# Minibinder design against a DUF2267 domain-containing protein

A methionine on one of the target's helices sits at the center of this site, its greasy side chain met by two helices of the binder. To one side lies a glycine-rich loop with exposed backbone; to the other are a tyrosine, an asparagine and a second loop carrying an aspartate. The target is a DUF2267 domain-containing protein from Hyphomicrobiales, and the binder is an 83-residue minibinder with three helices.

Target sequence: MDELVDRLVTTVGISREQAELALSNMLGFLKQAGPPDKVAELVERLPGAESVQTPRGGMGGMIGAMAAYNSLTSAGLDMGQIQGVARELIAYAKLHAGDELVNDVVASVPGLNQFA

Starting binder sequence: SAEERYRRANRILNRYADRVPRIFRLINAEAPEEEVLRLMDEVEREMIEQLKKHGLEEYFEVVEQFFRNLKREYEKELEKWRQ

Modelled complex:
Amino acid sequence: MDELVDRLVTTVGISREQAELALSNMLGFLKQAGPPDKVAELVERLPGAESVQTPRGGMGGMIGAMAAYNSLTSAGLDMGQIQGVARELIAYAKLHAGDELVNDVVASVPGLNQFA
Amino acid sequence: SAEERYRRANRILNRYADRVPRIFRLINAEAPEEEVLRLMDEVEREMIEQLKKHGLEEYFEVVEQFFRNLKREYEKELEKWRQ
Repeated sequence: MDELVDRLVTTVGISREQAELALSNMLGFLKQAGPPDKVAELVERLPGAESVQTPRGGMGGMIGAMAAYNSLTSAGLDMGQIQGVARELIAYAKLHAGDELVNDVVASVPGLNQFA
Repeated sequence: SAEERYRRANRILNRYADRVPRIFRLINAEAPEEEVLRLMDEVEREMIEQLKKHGLEEYFEVVEQFFRNLKREYEKELEKWRQ
């Protein structure tokens, strides 16, 4: 996951603190919103994803997605940066877990399918 | 419980799962400003109405903040494009 954080800083143009917060929120959302078996397989294939501290108790869905967007906006990310983080996370996941698994996960998660 | 109410709110709002991403697609496609704002207002109003109908008013704030933030960022994008 440190590699992905470095890519976000460089490619999206956000601080390391912002990148870590964004990954924490997006991974937390994914763990709650995605199909459990496919999400578990995806997390298993992403180096260090299990060690990323993610919010507990939250549910996915529309409320979770809007809360994540609000949280990232409050941290100073703009619309393009938030979308850029989503694109970079999906690209990184495809690199490590393959297109098919990632496409299956994002197809069942509202708001993420547009970045696949 | 709070968890049950959260799950209920998501089930009720799941019908909007395709429309919110459509807003982002319209923005990225530089659709007419009036069309984008109308869709934002329509979706927000419908979400609030559904939450109110089902007694889930504690979720008004997250919805209202989302659209407030989205509009603010959209207006910034419009200013950049006009330059």

The structures and binding effects described here all come from computation, and none has been observed experimentally.

The central methionine is target Met66, contacted by binder Met47, Val62, Val63 and Phe66. Binder helix 1 meets the glycine-rich loop and target Met62 and Ile63, while helix 3 runs along target Tyr69, Asn70 and Thr73. Each trial mutates the working design, the best so far, and is compared with it.

## Trial 1: L13Y+N14K

In helix 1, binder Leu13 rests against target Met62 and Ile63, and Asn14 grazes target Met62 and Pro110. With tyrosine and lysine in their places, computed binding goes down. Tyr13 keeps only Met62, Lys14 finds no lasting partner, and binder Val63 loses target Met66. The larger residues may shift the binder, though either could be responsible. The starting sequence remains the working design.

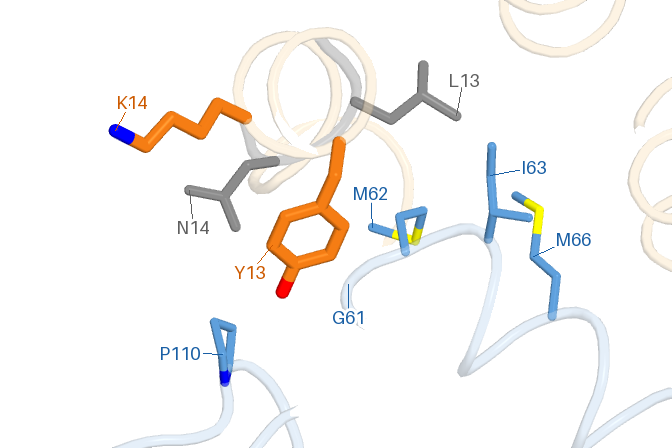
L13Y+N14K near target Met62, Ile63 and Pro110, with old side chains gray, new ones orange and target residues blue. Each close-up shows one of several predicted models, with close polar atoms joined by dashes; the text counts only contacts that most of the models share.

## Trial 2: N10Q+L70M

Binder Asn10 hydrogen-bonds to the backbone of target Gly60, Met62 and Ile63, while Leu70 in helix 3 brushes target Tyr69 and Met79. The change to glutamine and methionine is expected to enhance affinity, and both join the working design.

Each new residue keeps its predecessor's contacts. Elsewhere, binder Asn14 gains a hydrogen bond to the target Met62 backbone, Tyr6 loses its bond to target Gly64, Val62 leaves target Ile63, and Glu77 nears the like-charged target Asp78. A longer amide may let helix 1 settle more comfortably against the loop, but the credit cannot be divided between the mutations.

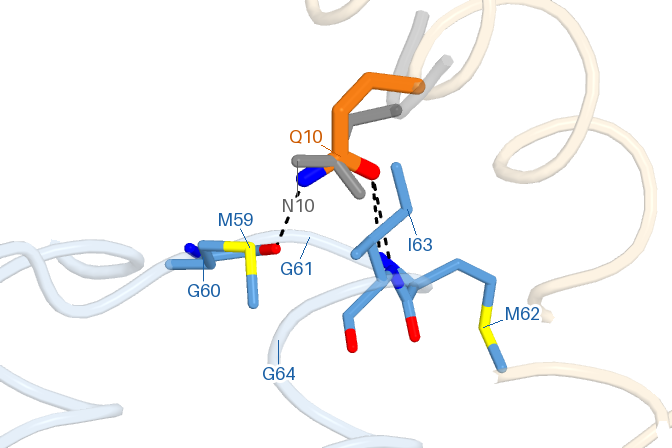
N10Q beside target Gly60, Gly61, Met62 and Ile63.

## Trial 3: P21V+E79R

Binder Pro21 lies against target Gly111, and Glu79 has no regular contact with the target. When they become valine and arginine, computed binding goes up, so both are carried forward. The contacts do not explain the gain: Val21 still meets Gly111, and Arg79 stays clear of the target. Replacing proline may steady helix 1 by restoring a backbone NH, or the charge reversal may help.

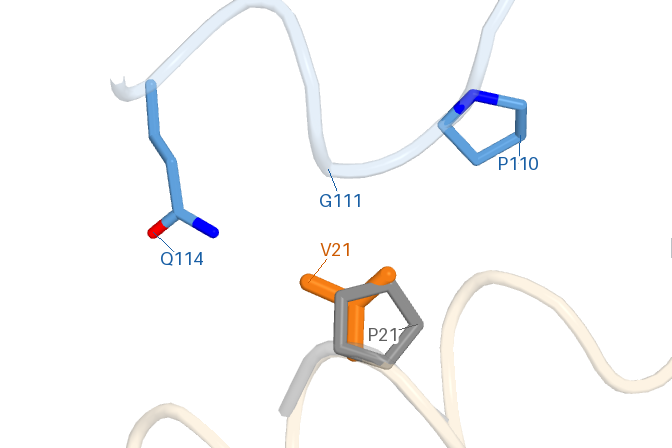
P21V beside target Pro110, Gly111 and Gln114.

## Trial 4: V62I+E73S

This trial alters binder Val62, which touches target Met66 and Ala67, and Glu73, which lies against target Asp78 and Met79. Computed binding is about level, and the working design stays. Ile62 reproduces the valine's contacts, including a backbone hydrogen bond to target Asn70. Ser73 gives up Asp78 but bonds to the Met79 backbone, perhaps an even exchange.

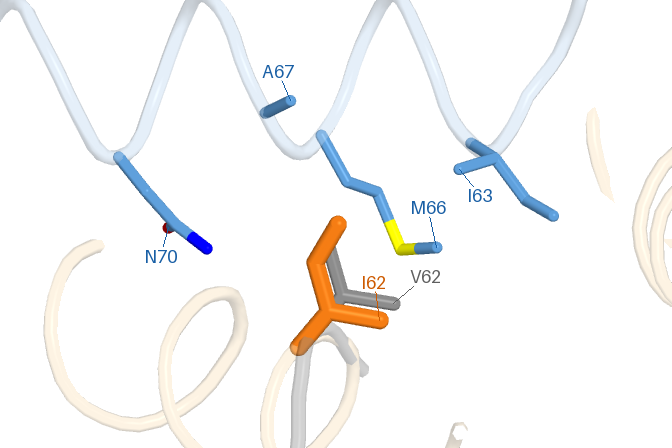
V62I among target Met66, Ala67 and Asn70.

## Trial 5: V62I+Q65F

The same substitution of binder Val62, over target Met66 and Ala67, is paired with phenylalanine for Gln65, which leans on target Asn70. Little change in affinity is expected, and neither is kept. Ile62 again finds no new partners, and Phe65 only skims Asn70, whose polar amide probably offers a ring little to bury.

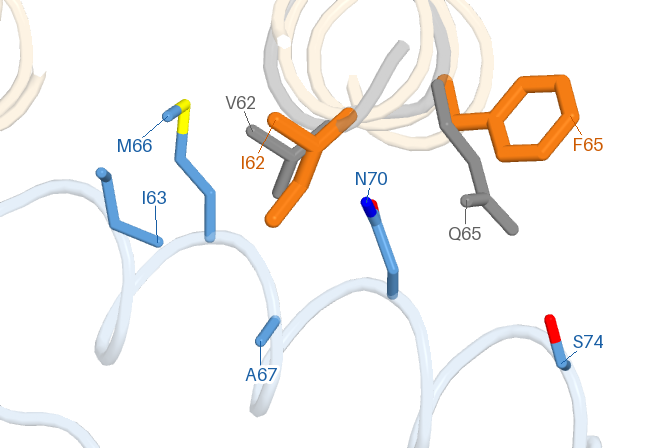
V62I+Q65F near target Met66, Ala67, Asn70 and Ser74.

## Trial 6: V63F+K80Y

Binder Val63 contacts target Met66, and Lys80 forms a salt bridge with target Asp78. Making both aromatic is expected to reduce affinity, and the pair is dropped. Phe63 reaches only Met66, Tyr80 loses the bridge, and binder Val21 parts from target Gly111. The ring may crowd the space beside Met66, though the lost positive charge could also contribute.

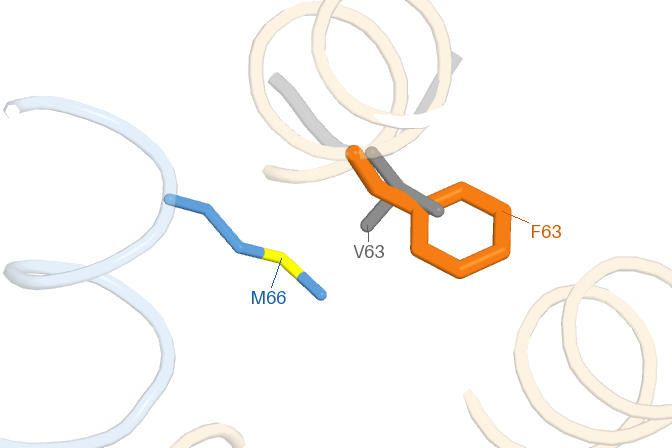
V63F next to target Met66.

## Trial 7: Q10L+N69W

Leucine replaces binder Gln10, which bonds to the target backbone at Gly60, Met62 and Ile63. Tryptophan replaces binder Asn69, which touches target Tyr69 and hydrogen-bonds to Asn70 and Thr73. Computed binding goes down sharply, and the variant is set aside. Its placement on the target is too uncertain for contacts to be read. Neither new side chain has an amide, so polar anchors on both contacting helices are probably lost together.

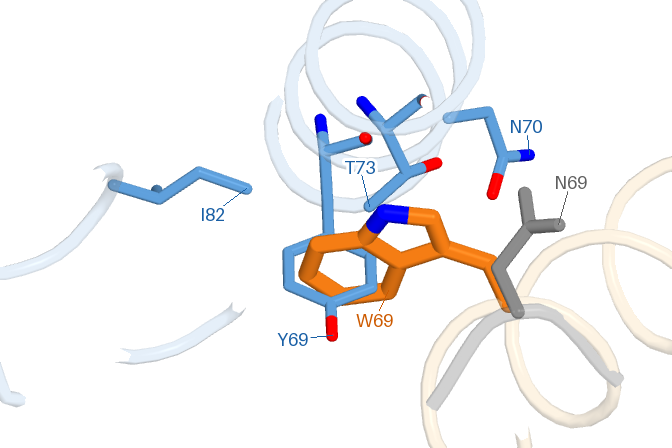
N69W laid onto the earlier design's pose, near target Tyr69, Asn70 and Thr73.

## Trial 8: F66A+E77D

Binder Phe66 spans target Met66 and Tyr69, while Glu77 sits near the like charge of target Asp78. Alanine and aspartate here are expected to reduce affinity greatly, and neither is adopted. Ala66 retains Met66 and its backbone bond to target Asn70 but cannot reach Tyr69. Asp77 is out of contact, and binder Ile27 and Glu73 both lose target Met79. A hollow left by the ring is the likeliest cause, although the mutations are not tested separately.

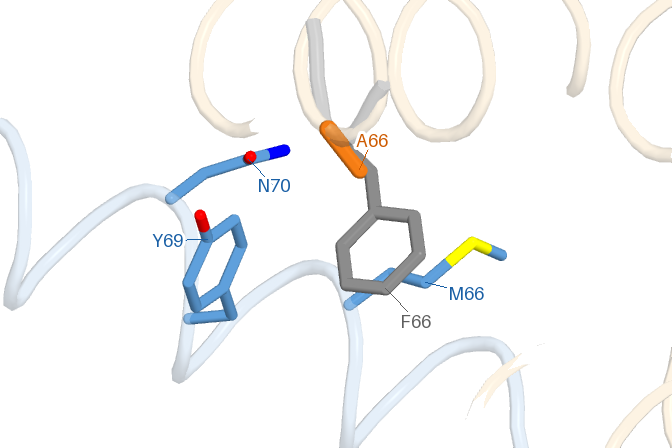
F66A facing target Met66, Tyr69 and Asn70.

## Trial 9: L13S+E77H

Binder Leu13, against target Met62 and Ile63, becomes serine, and Glu77, near target Asp78, becomes histidine. Computed binding goes down, leaving the working design as it is. Ser13 keeps both neighbors and bonds to the Ile63 backbone, while His77 has no stable partner. Binder Gln10, however, loses its bonds to target Gly60 and Met62. The hydroxyl may disturb that network more than it adds to it.

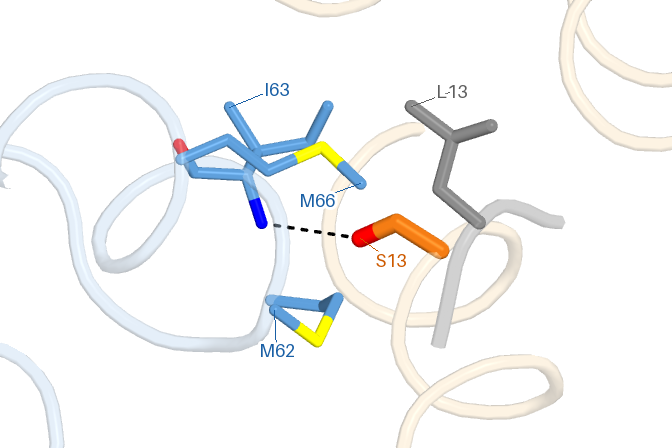
L13S beside target Met62, Ile63 and Met66.

## Trial 10: L13G+K80R

Here glycine removes the side chain of binder Leu13 from target Met62 and Ile63, and arginine replaces Lys80, the partner of target Asp78. Computed binding holds roughly steady, and the pair is not kept.

Gly13 makes only glancing contact, Arg80 forms no bridge, and binder Gln10 loses its bond to target Met62. Meanwhile, binder Tyr59 picks up target Met59, and binder Phe67 reaches target Met66. This repacking may compensate, and neither the leucine nor the salt bridge appears indispensable.

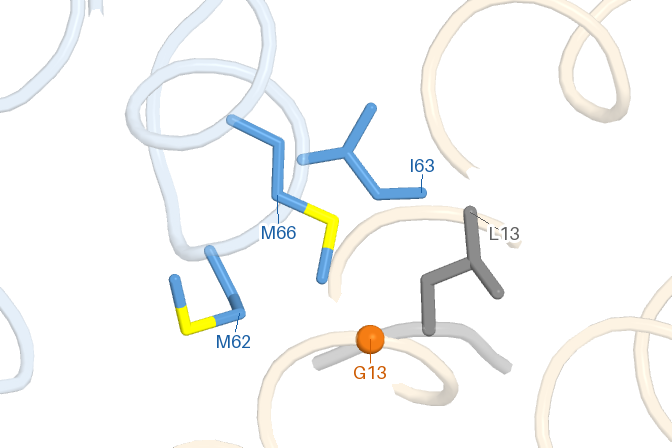
L13G beside target Met62, Ile63 and Met66.

## Trial 11: Q10A+K80H

Binder Gln10, bonded to the backbone around the target's glycine-rich loop, is shortened to alanine, and Lys80, paired with target Asp78, becomes histidine. The expected effect is reduced affinity, so both are discarded. Ala10 merely brushes target Ile63, His80 is disengaged, and binder Met47 leaves target Met66. Since trial 10 tolerates losing the salt bridge, the missing amide is the stronger suspect.

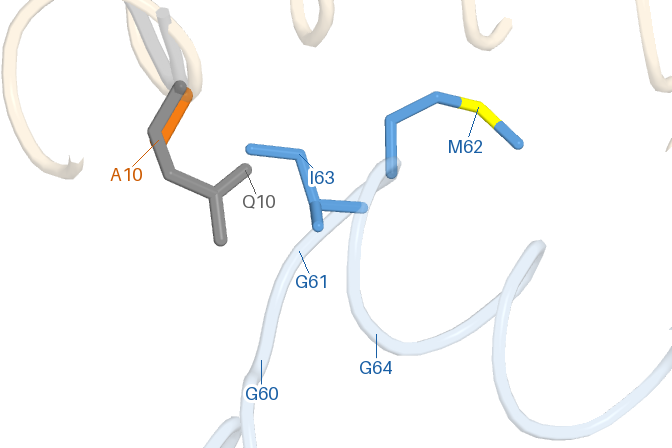
Q10A facing target Gly60, Gly61, Met62 and Ile63.

## Trial 12: V63F+M70R

Binder Val63 touches target Met66, and in the working design Met70 rests on target Tyr69. With phenylalanine and arginine, computed binding goes down steeply, and neither is retained. Phe63 keeps Met66, and Arg70 reaches target Met79 as well as Tyr69. Yet helix 1 loosens: binder Gln10 and Asn14 lose their bonds to target Met62, and Ala17 leaves target Pro110. A charge in largely nonpolar surroundings may compound crowding by the ring.

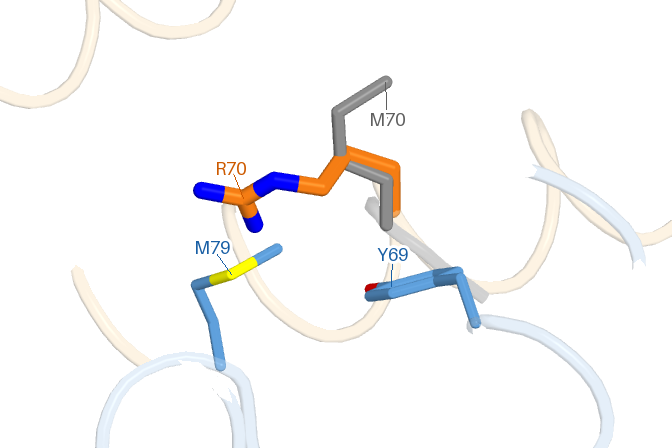
M70R near target Tyr69 and Met79.

## Trial 13: I27L+V62S

Leucine replaces binder Ile27, which contacts target Met79, and serine replaces Val62, which covers target Met66 and Ala67. This combination is expected to reduce affinity and goes no further. Leu27 preserves its contact, but Ser62 keeps only the backbone bond to target Asn70, and binder Met47 also loses Met66. The likely cost is less nonpolar cover for the central methionine.

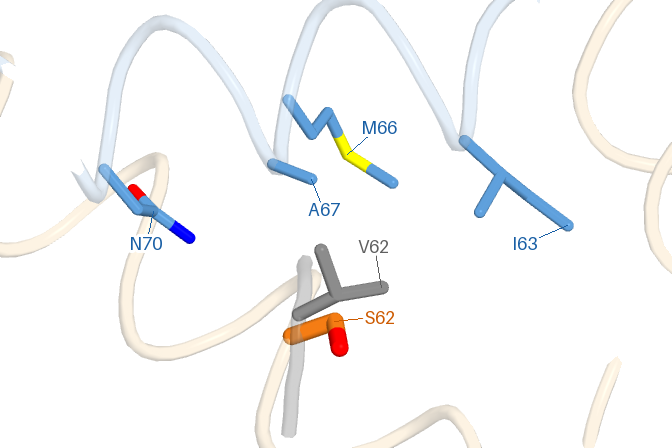
V62S among target Met66, Ala67 and Asn70.

## Trial 14: V63F+M70F

Binder Val63, at target Met66, and Met70, at target Tyr69, both become phenylalanine. Computed binding goes down, and the working design stands. Phe63 still meets Met66, while Phe70 adds target Met79 and binder Phe24 loses it, suggesting that one ring displaces the other. Every variant with Phe63 fares worse, which points to limited room there, though it is never tested alone.

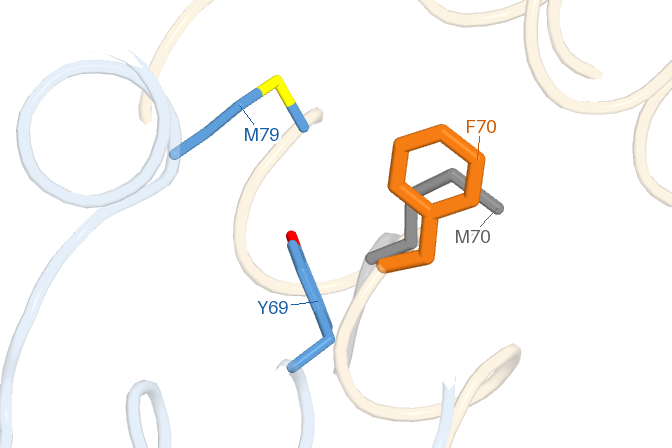
M70F near target Tyr69 and Met79.

## Trial 15: Y6F+E73G

Binder Tyr6, lying on target Met59 and Ile63, becomes phenylalanine, and Glu73, beside target Asp78 and Met79, becomes glycine. Affinity is expected to stay much the same, and neither is carried forward. Phe6 keeps the tyrosine's contacts, Gly73 scarcely reaches Met79, and binder Asn69 loses its bond to target Thr73. Both the tyrosine hydroxyl and the glutamate side chain seem expendable.

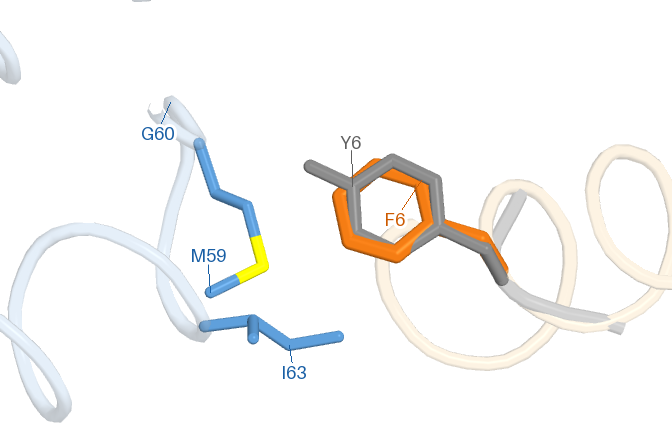
Y6F against target Met59, Gly60 and Ile63.

## Trial 16: E73N+E77P

Asparagine replaces binder Glu73, at target Asp78 and Met79, and proline replaces Glu77, also near Asp78. Computed binding goes down, so the pair is left out. Asn73 keeps its neighbors and adds a hydrogen bond to target Tyr69, while Pro77 has no lasting contact. Binder Lys80 loses its salt bridge, and binder Asn69 its bond to target Thr73. As position 73 tolerates serine and glycine, distortion of helix 3 by proline is the more plausible cause.

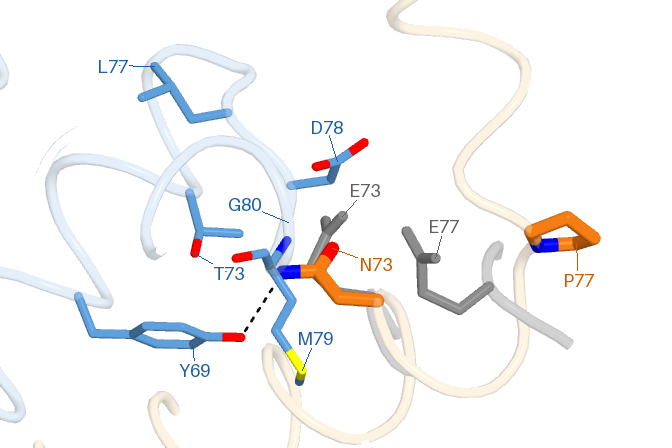
E73N+E77P near target Tyr69, Thr73, Asp78 and Met79.

## Trial 17: Y6W+R72K

Binder Tyr6, on target Met59 and Ile63, grows to tryptophan, and Arg72, which has no settled target contact, becomes lysine. The pair is expected to reduce affinity and is not adopted. Trp6 only skims the glycine-rich loop and Ile63, Lys72 remains unengaged, and binder Ala17 loses target Pro110. The larger ring probably seats less well than tyrosine or phenylalanine.

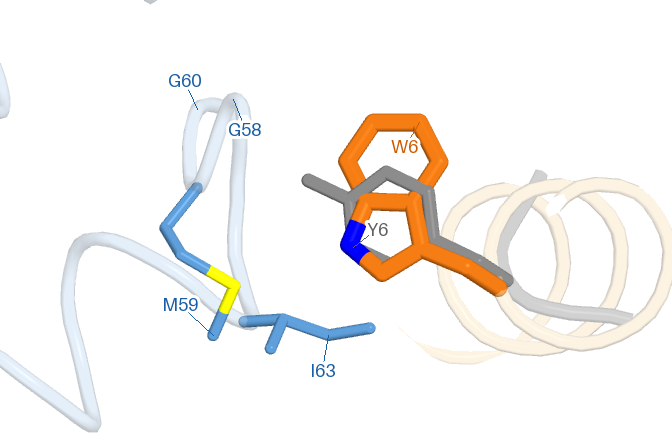
Y6W beside target Gly58, Met59, Gly60 and Ile63.

## Trial 18: L13M+R25L

Methionine replaces binder Leu13, at target Met62 and Ile63, and leucine replaces Arg25, which grazes target Gln114. Computed binding hardly moves, and the working design is retained. Both new residues repeat the old contacts, though binder Val63 slips off target Met66. Flexible, nonpolar methionine appears to be a fair substitute for leucine.

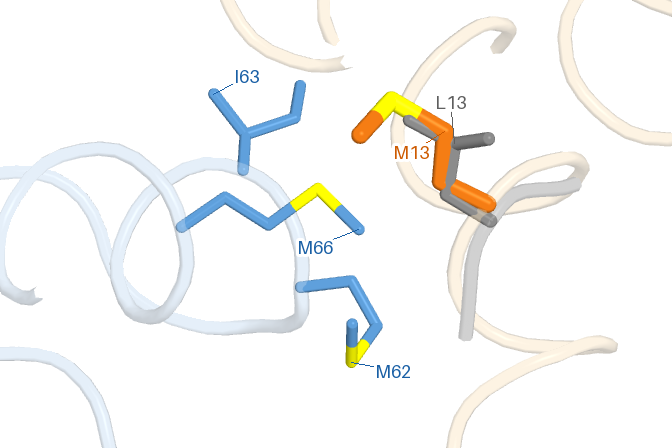
L13M beside target Met62, Ile63 and Met66.

## Trial 19: V62I+N69W

Binder Val62, over target Met66 and Ala67, becomes isoleucine, and Asn69, hydrogen-bonded to target Asn70 and Thr73, becomes tryptophan. Computed binding goes down, and neither is kept. Ile62 matches the valine's contacts, while Trp69 spreads across target Tyr69, Asn70, Thr73 and Ser74 without the hydrogen bonds. Because V62I appears harmless in trials 4 and 5, the tryptophan is probably responsible: broader contact does not seem to replace polar pairing.

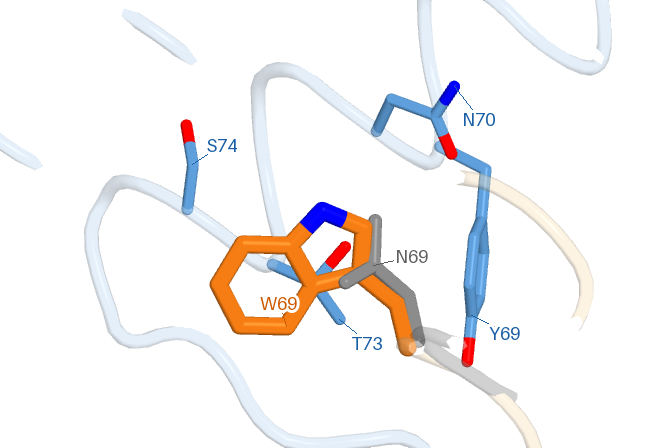
N69W over target Tyr69, Asn70, Thr73 and Ser74.

## The resulting design

The best design overall comes from trial 3 and carries N10Q+P21V+L70M+E79R. It is expected to bind more tightly than the starting sequence, and its interface is predicted with confidence.

Final binder sequence: SAEERYRRAQRILNRYADRVVRIFRLINAEAPEEEVLRLMDEVEREMIEQLKKHGLEEYFEVVEQFFRNMKREYEKELRKWRQ

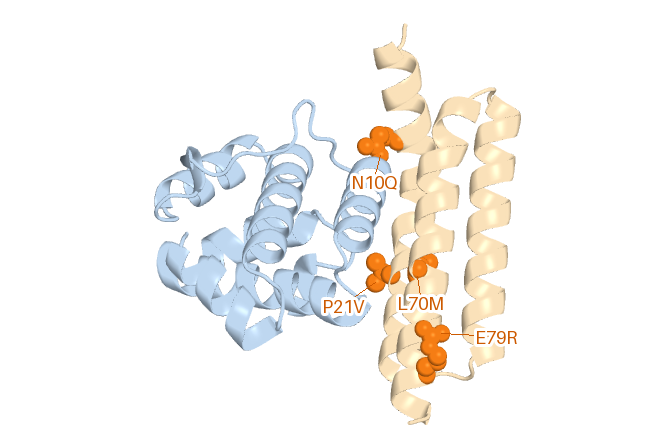
The final complex, with the target pale blue, the binder pale orange and side chains that differ from the start as orange spheres.

## What the target wants from a binder

Because mutations come in pairs, preferences at single positions are inferences. The predictions favor a snug nonpolar center around target Met66 and Tyr69, with valine or isoleucine at binder position 62, valine at 63, phenylalanine at 66 and methionine at 70. Binder Met47 adds to this cover, and Phe24 and Ile27 extend it to target Met79.

On either side of that center, the predictions favor amides. Binder Gln10, supported by Asn14, bonds to exposed target backbone at and just beyond the glycine-rich loop, while binder Asn69 pairs with target Asn70 and Thr73. Tyrosine or phenylalanine suits binder position 6, and Val21 and Arg79 are favored as a pair. Binder position 13 accepts leucine, methionine or even glycine, although the tyrosine and serine variants fare worse. Position 73 is permissive, and the salt bridge from Lys80 looks optional.

The predictions argue against nonpolar replacements for the amides at binder positions 10 and 69, against small residues at 62 or 66, and against extra bulk at 6 or 63. Arginine or phenylalanine at 70 and proline within helix 3 also appear only in variants with lower computed binding.